User: How can an antibody grip a largely helical surface where carboxylates, which are costly to take out of water, lie beside oily methionine and valine side chains? My target is Escherichia coli acyl carrier protein.

Target sequence: MVNREIVMDYILSCLQDLVENGVEIKPDSDLVNDLGLESIKVMVLLMMLEDRFDISIPINILLDVKTPAQLMETLLPWLENK

Starting antibody Fv: VH: QVQLQESGPGLVAPSQSLSITCTVSGFPLSILAVNWVRQPPGKGLEWLGMISFDGNTGYNSALKSRLSISKDNSKSQVFLKMNSLHTDDTARYYCARQVAGALDYWGQGTTLTVSS VL: DIVLTQSPASLSASVGETVTITCRASGNINKKLAWYQQKQGKSPQLLVYSASRLGDGVPSRFSGSGSGTQYSLKINSLQPEDFGSYYCQHLSNNSATFGGGTKLEIK

Here is the predicted structure of the unmutated complex.
């Protein structure tokens, strides 16, 4: 069973690879407006998470997710069903 | 299975150029970045540079004028080139995969000796 | 550029002891710090990412902590296989740096 804190910390750590230096990354940061992620970087983030947790996530999840916290909440059912 | 393996010339004369190839497997270079790190004999780790999923590069500022990193996603290869070699460039050269702000898998490294 | 100052440069300890290695950053790195172990003649191996998260398969006697500019790696109950060198690293988008390393010798 995957711990919520571990999932959140991993998402935030992955964002460090994608976001410009000096930009603060918080669980409630808007991925596009605050963090400046274009759609390709959001898809790369999702693929990093799929690789780490050995899951497959439908691409349409991107349409409903705006923050790292929302991404974590969206991922939890997929992780717990493994 | 994630693997990285460095391949290089072993011995090179001063003022010449180094070319080292990192061949990766178990992950696509179109998604994850690769870093280059060296370690002179008996000394610590020195970051050389990296190439990200989209081809953007970063370099150690002290070495930037001599370094070039490129890749071929379809061949799963990352290339390090360093010009104008000095004997101080004698070291073991590693490639390593970057994810989540860390280098989670490393190659075995390849030794470069710069000597006349 | 961020500079990481790692201390001590070397230390000796006995099996069963607890040791702490520190890494100080020249500016706030917001927990963007990793720790690596390198045994003699081997490639480095990831121990900790994001300041406090253990890498896969890393024994729980290792722990990382810190925030801002001050970070630590703690090794509880040292084992013979913990002998080697330890490095901290800050890695950001398109940039990275290593600390100078700490050589851990077991008495």
């Amino acid at each position: 069973m995957v711990n919520r804190e571990i999932v959140m910390d991993y998402i935030l750590s992955c964002l460090q690879d994608l976001v410009e230096n000096g930009v603060e990354i918080k669980p409630d940061s808007d991925l596009v407006n605050d963090l400046g992620l274009e759609s390709i970087k959001v898809m790369v983030l999702l693929m990093m998470l799929e690789d780490r947790f050995d899951i497959s996530i439908p691409i349409n999840i991107l349409l409903d997710v705006k923050t790292p916290a929302q991404l974590m909440e969206t991922l939890l059912p997929w992780l717990e069903n493994k | 299975q994630v693997q990285l393996q460095e391949s290089g010339p072993g011995l090179v004369a001063p003022s010449q150029s180094l070319s080292i190839t990192c061949t990766v497997s178990g992950f696509p270079l179109s998604i994850l970045a690769v870093n280059w790190v060296r370690q002179p004999p008996g000394k610590g780790l020195e970051w050389l540079g990296m190439i990200s999923f989209d081809g953007n590069t970063g370099y150690n500022s002290a070495l930037k004028s001599r370094l070039s990193i490129s890749k071929d996603n379809s061949k799963s290869q990352v290339f390090l080139k360093m010009n104008s070699l000095h004997t101080d460039d004698t070291a073991r050269y590693y490639c390593a995969r970057q994810v989540a702000g860390a280098l989670d898998y490393w190659g075995q490294g390849t030794t470069l000796t710069v000597s006349s | 550029d961020i500079v990481l100052t790692q201390s001590p440069a070397s230390l000796s300890a006995s099996v069963g002891e607890t040791v702490t290695i520190t890494c100080r950053a020249s500016g706030n790195i917001n927990k963007k710090l990793a720790w690596y172990q390198q045994k003699q003649g081997k490639s480095p191996q990831l121990l900790v990412y994001s300041a406090s998260r253990l890498g896969d398969g890393v024994p729980s006697r290792f722990s990382g902590s810190g925030s801002g500019t001050q970070y630590s790696l703690k090794i509880n109950s040292l084992q013979p296989e913990d002998f080697g060198s330890y490095y901290c690293q800050h890695l950001s988008n398109n940039s990275a740096t290593f600390g100078g390393g700490t050589k851990l010798e077991i008495k």

Expert: It has to balance covering nonpolar surface against finding partners for buried polar groups. All structures and binding effects here are computed predictions, not measurements. H: and L: mark the antibody's heavy and light chains, unprefixed residues belong to the target, and numbering is sequential along each chain. Each variant is compared with the parent sequence, the best design so far.

User: What do H:F53H and L:S92R do together?

Expert: Predicted affinity decreases. In CDR-H2, H:Phe53 rests against Leu18, Lys41 and Val44, while L:Ser92 in CDR-L3 grazes Asn21. Histidine may be too polar for that greasy patch, but the variant cannot be placed reliably, and either change could be responsible.

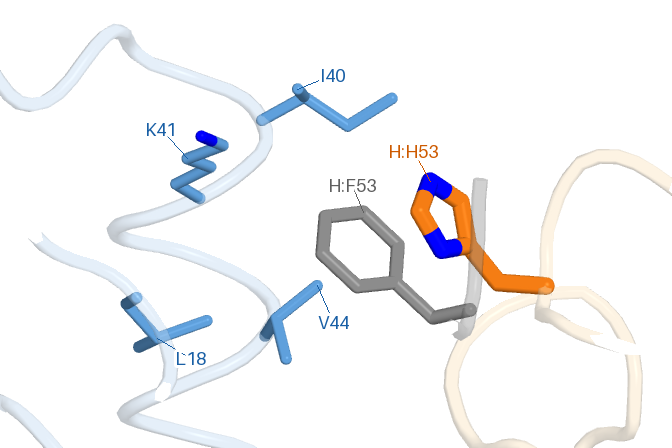
H:F53H beside Leu18, Lys41 and Val44, with the old side chain gray, the new one orange and target residues blue. Here and below, any dashes link polar atoms that lie close in one sampled model; the description keeps to bonds found in a majority of the models.

User: What about H:Q98H, H:A100R and L:D56Y?

Expert: These are expected to hurt. In CDR-H3, H:Gln98 and the H:Ala100 backbone hydrogen-bond to Asp17, while L:Asp56 forms a salt bridge with Arg52. The new geometry is uncertain, but tyrosine removes that bridge's negative charge, and arginine may crowd alanine's place against Tyr10 and Ser13.

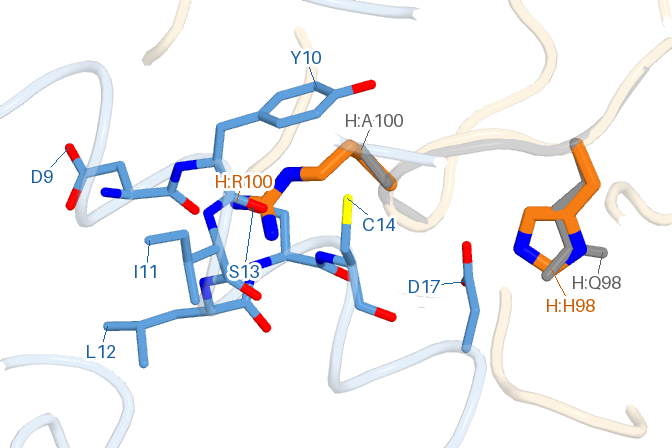
H:A100R and H:Q98H overlaid on the parent pose near Tyr10, Ser13 and Asp17.

User: And H:A100D with H:G101H?

Expert: The modelled interaction gets weaker. Both original residues hydrogen-bond to Asp17 through their backbones. No dependable structure emerges, though aspartate could repel that carboxylate and histidine could distort the loop.

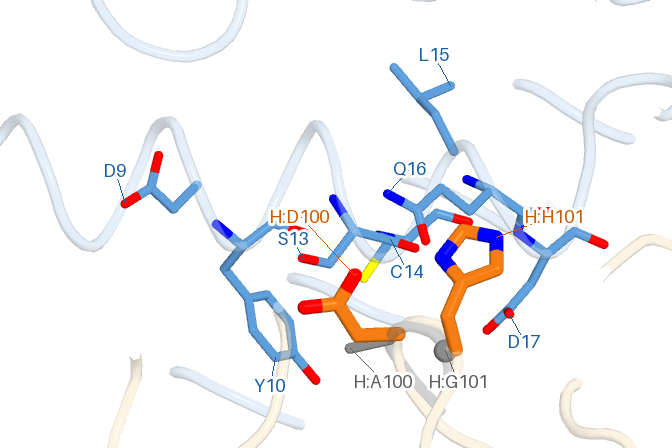
H:A100D and H:G101H overlaid on the parent pose near Ser13 and Asp17.

User: How does L:R53N fare in CDR-L2?

Expert: Predicted affinity increases, and this becomes the parent sequence. Arginine touches Ile6 and forms salt bridges with Glu5 and Asp9; asparagine simply rests against Asp9. Elsewhere, H:Phe53 gains contact with Ile40 and H:Ala100 with Cys14. Exposed salt bridges often contribute little, so a better overall fit may outweigh their loss.

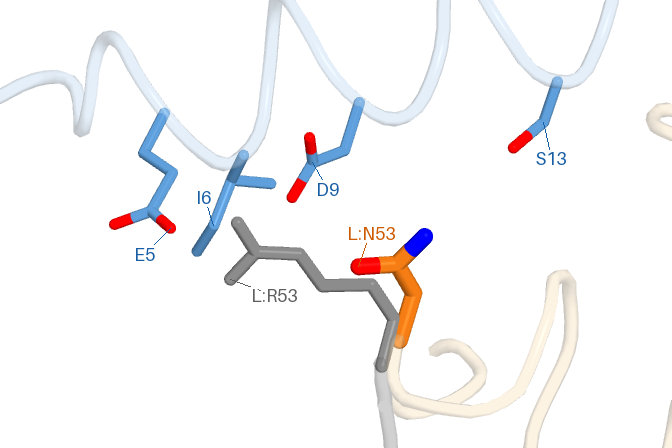
L:R53N beside Glu5, Ile6 and Asp9.

User: Suppose H:I31V and H:G101A accompany the reversal L:N53R?

Expert: Predicted affinity decreases sharply, and the binding arrangement is unresolved. Valine shortens a side chain that meets Val44 and Met47, while alanine adds a methyl where the backbone binds Asp17. The reversal also undoes the previous gain, so no single cause stands out.

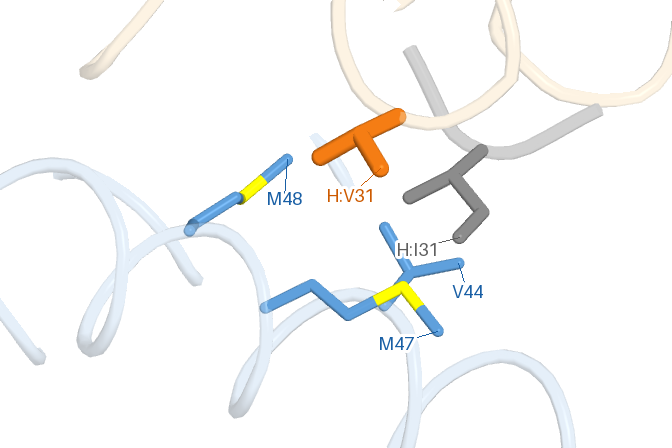
H:I31V beside Val44, Met47 and Met48.

User: What does H:V99Y do alone?

Expert: It is expected to hurt badly. This CDR-H3 valine only brushes Tyr10, Asp17 and Met48. Tyrosine's contacts cannot be assigned, but its ring plausibly needs more room than the loop has. Light contact need not mean free space.

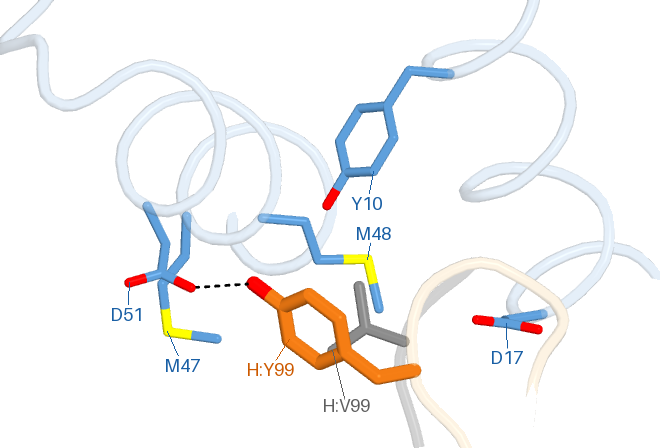
H:V99Y near Tyr10, Asp17 and Met48.

User: And H:P28R in CDR-H1?

Expert: Predicted affinity is essentially unchanged, so proline stays. It leans on Met47, whereas arginine finds no lasting partner. Contacts with Val44 and Cys14 also go, but H:Asp104 no longer sits close to the like-charged Asp51, which may compensate.

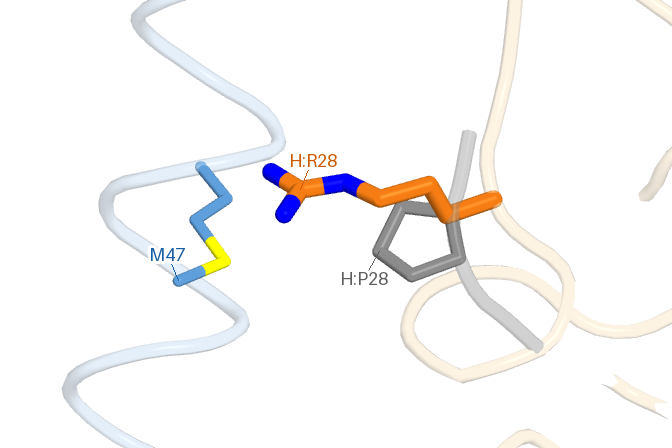
H:P28R beside Met47.

User: What about H:L32F in the same loop?

Expert: The modelled interaction gets stronger, and the change is kept. Leucine contacts Met48; phenylalanine reaches both Met48 and Asp51. Aromatic rings pair well with methionine's polarizable sulfur, and the broader surface probably helps. The close approach of H:Asp104 to Asp51 also disappears, although contacts from H:Pro28 to Met47 and H:Phe53 to Ile40 are lost.

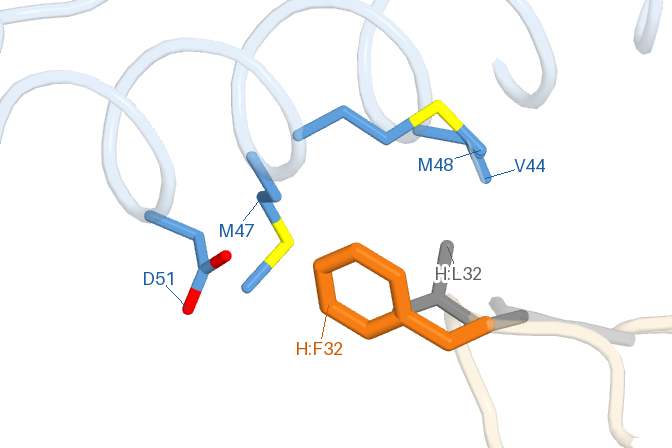
H:L32F beside Met48 and Asp51.

User: How do H:G101Y and L:Y49N fare?

Expert: Predicted affinity decreases greatly. The framework residue L:Tyr49 lies against Tyr10 and Ser13, and asparagine removes its ring. Meanwhile, a bulky ring replaces the glycine that binds Asp17. Either could disrupt the fit, but there is no trustworthy pose to consult.

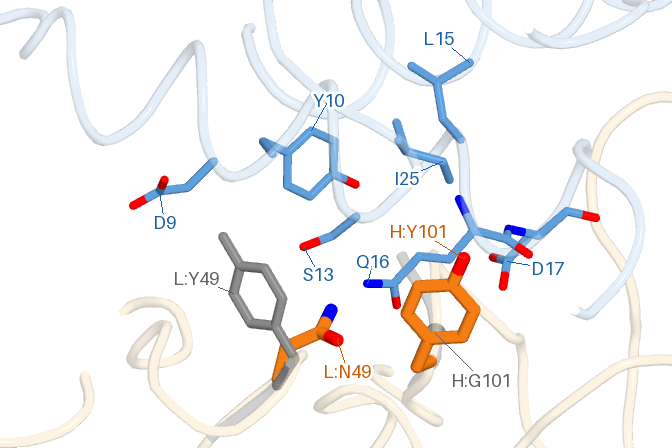
H:G101Y and L:Y49N overlaid on the parent pose near Tyr10, Ser13 and Asp17.

User: And L:Y49W with L:N53R?

Expert: This pair is expected to help, and both enter the parent sequence. Tryptophan keeps tyrosine's contacts with Tyr10 and Ser13 and adds Ile6 and Asp9. Arginine reaches Glu5 and Ile6 and restores the Asp9 salt bridge, while L:Ser50 loses its hydrogen bond to Ser13. Since asparagine is preferred alongside L:Tyr49, the larger indole may supply the gain or alter what suits its neighbor; neither change is isolated here.

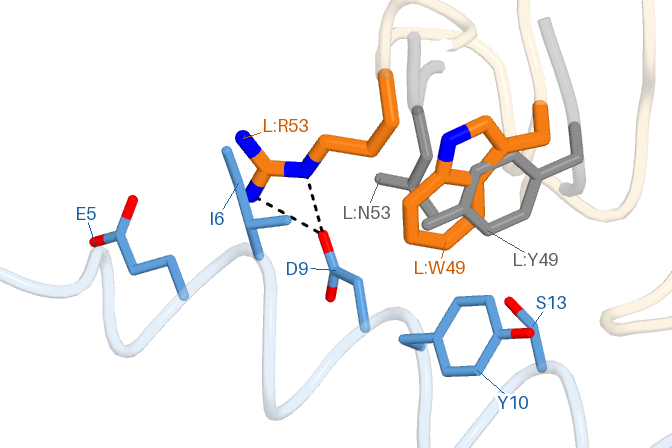
L:Y49W and L:N53R beside Glu5, Ile6, Asp9, Tyr10 and Ser13.

User: What happens with L:S50E and L:D56M in CDR-L2?

Expert: The modelled interaction gets much weaker. Glutamate puts negative charge where serine skims Asp9 and Ser13, and methionine cannot reproduce aspartate's salt bridge to Arg52. Poor charge matching is a reasonable inference, though the variant's placement is uncertain.

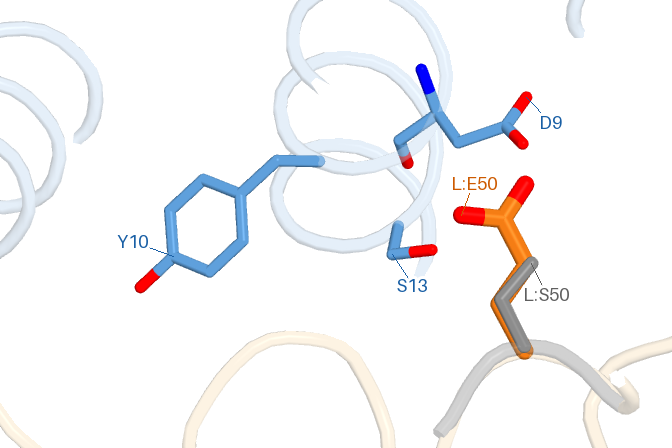
L:S50E overlaid on the parent pose near Asp9, Tyr10 and Ser13.

User: What does L:S92N do?

Expert: Predicted affinity stays about level, and the change is not kept. Asparagine settles against Asn21, which serine hardly reaches, but that extra contact with the target's loop brings no evident benefit by itself.

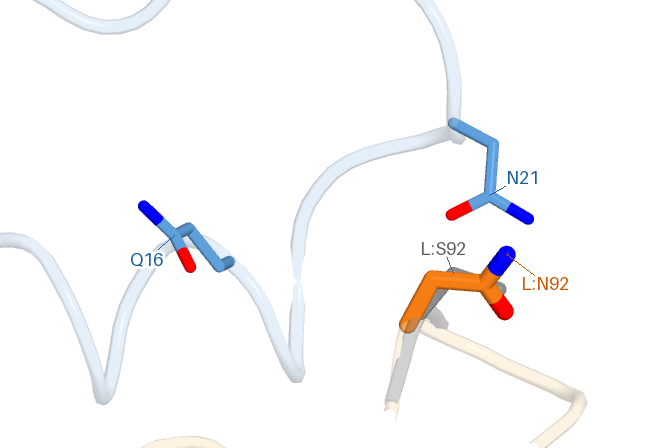
L:S92N near Gln16 and Asn21.

User: How about H:F32L with H:F53I?

Expert: Together they are expected to hurt severely. Leucine keeps Met48 but loses Asp51, and isoleucine keeps Val44 but loses Leu18 and Lys41. H:Val99 also loses contact with Met48. A new salt bridge from H:Asp54 to Lys41 apparently cannot replace the coverage of two rings.

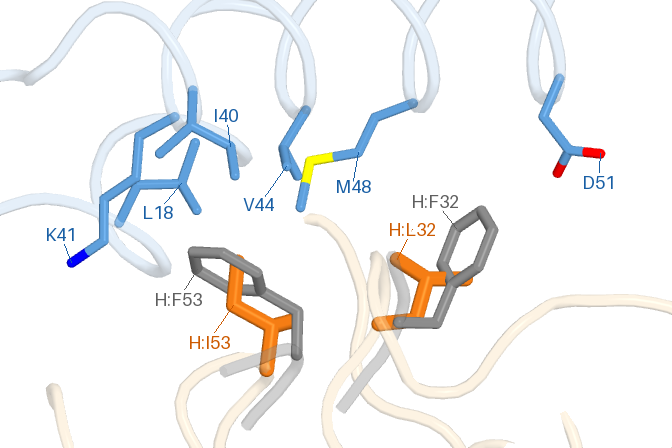
H:F53I and H:F32L near Leu18, Lys41, Val44, Met48 and Asp51.

User: And H:F32L and H:F53I plus L:R53N?

Expert: Again, predicted affinity decreases steeply. The same heavy-chain contacts disappear. Asparagine trades arginine's salt bridge for a hydrogen bond to Asp9 and gives up Glu5 and Ile6, while L:Trp49 loses Ser13. A change that is favorable in the starting design does not rescue this combination.

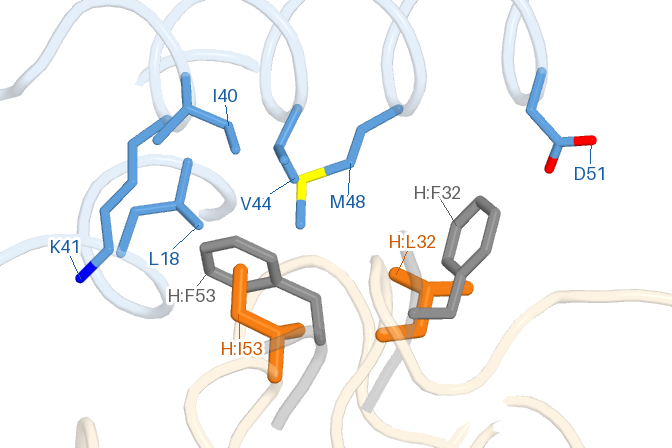
H:F53I and H:F32L in this variant, with Leu18, Val44, Met48 and Asp51.

User: What if H:F53I is paired with L:N93Y?

Expert: The modelled interaction gets far weaker. Isoleucine again holds only Val44. In CDR-L3, tyrosine gives up asparagine's hydrogen bond to the Val19 backbone, but spreads over Asp17 through Glu20 and keeps a backbone hydrogen bond to Asn21. The recurring loss of H:Phe53 is the likelier cause, although H:F53I never appears alone.

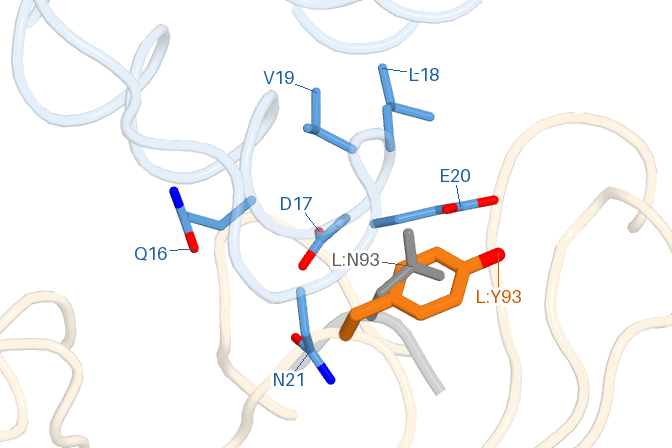
L:N93Y beside Asp17, Leu18, Val19, Glu20 and Asn21.

User: What about H:G101I, L:S50Y and L:L91A?

Expert: Predicted affinity decreases by a wide margin. Bulk arrives at the glycine that binds Asp17 and at the serine near Asp9 and Ser13, while a leucine just within reach of Asp17 is trimmed. Crowding is plausible, but no reliable complex is available to show it.

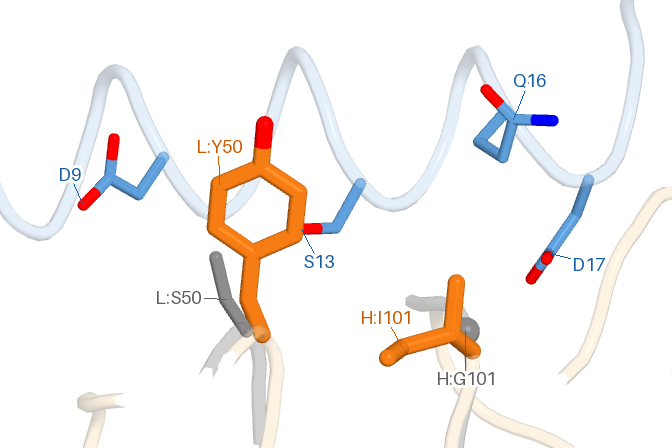
L:S50Y and H:G101I overlaid on the parent pose near Asp9, Ser13 and Asp17.

User: And L:K32Q, L:S92N and L:N93Y together?

Expert: Predicted affinity increases, and all three are carried forward. In CDR-L1, glutamine stays against Gln16 without lysine's hydrogen bond. L:Asn92 now hydrogen-bonds to Asn21. L:Tyr93 exchanges the old bonds to Val19 and Asn21 for a backbone-to-backbone hydrogen bond with Gln16, and covers Leu18, Val19 and Glu20. The changes may cooperate, since L:S92N alone is neutral, but their shares cannot be separated.

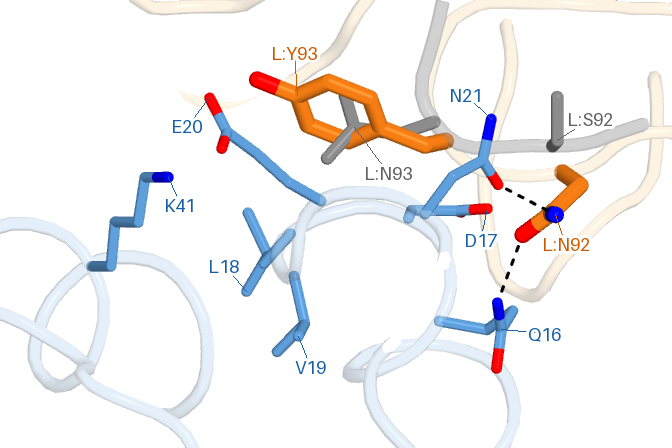
L:N93Y and L:S92N beside Gln16, Leu18, Val19, Glu20 and Asn21.

User: What do H:D54I and H:V99P do?

Expert: They are expected to hurt greatly. H:Asp54 has only marginal contact with Lys41, as does H:Val99 with Tyr10, Cys14 and Asp17, so direct contacts explain little. The new pose is unclear, but proline could bend the neighboring backbone away from Asp17.

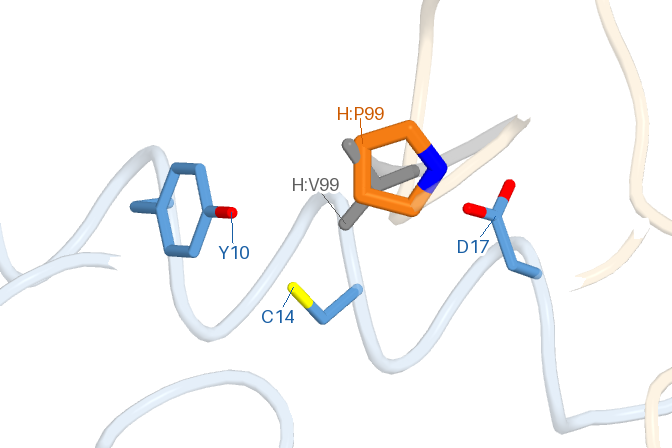
H:V99P overlaid on the parent pose near Tyr10, Cys14 and Asp17.

User: Which design comes out best overall?

Expert: The one carrying H:L32F, L:K32Q, L:Y49W, L:S92N and L:N93Y, with L:Arg53 restored. Its modelled interaction is much stronger than the starting design's, and its interface is confidently predicted.

Final sequence: VH: QVQLQESGPGLVAPSQSLSITCTVSGFPLSIFAVNWVRQPPGKGLEWLGMISFDGNTGYNSALKSRLSISKDNSKSQVFLKMNSLHTDDTARYYCARQVAGALDYWGQGTTLTVSS VL: DIVLTQSPASLSASVGETVTITCRASGNINKQLAWYQQKQGKSPQLLVWSASRLGDGVPSRFSGSGSGTQYSLKINSLQPEDFGSYYCQHLNYNSATFGGGTKLEIK

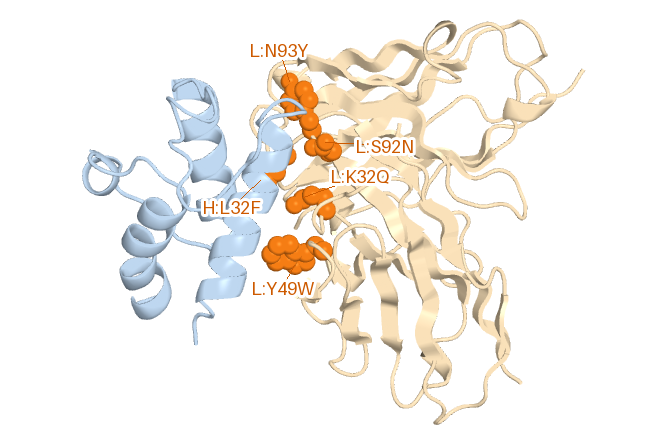
The whole final complex, with the target pale blue, the binder pale orange and side chains that differ from the start as orange spheres.

User: So what does this target want from a binder?

Expert: The predictions favor broad aromatic side chains around a compact polar center. H:Phe32 covers Met48, H:Phe53 meets Leu18, Lys41 and Val44, L:Trp49 lies along the helix from Ile6 to Ser13, and L:Tyr93 covers Leu18 through Glu20. H:Ile31 adds nonpolar contact with Val44 and Met47.

At the center, Asp17 takes hydrogen bonds from H:Gln98 and the backbones of the small H:Ala100 and H:Gly101. Farther out, H:Arg97 pairs with Asp51, L:Asp56 with Arg52, and the amide of L:Asn92 suits Asn21. L:Arg53 bridges to Glu5 and Asp9, though its value may depend on its neighbors.

The predictions disfavor bulk or proline from H:Val99 through H:Gly101, losing the aromatic rings, and mismatched charges in CDR-L2. Most of those warnings come from combined changes, so they apply more firmly to the pattern than to any single position.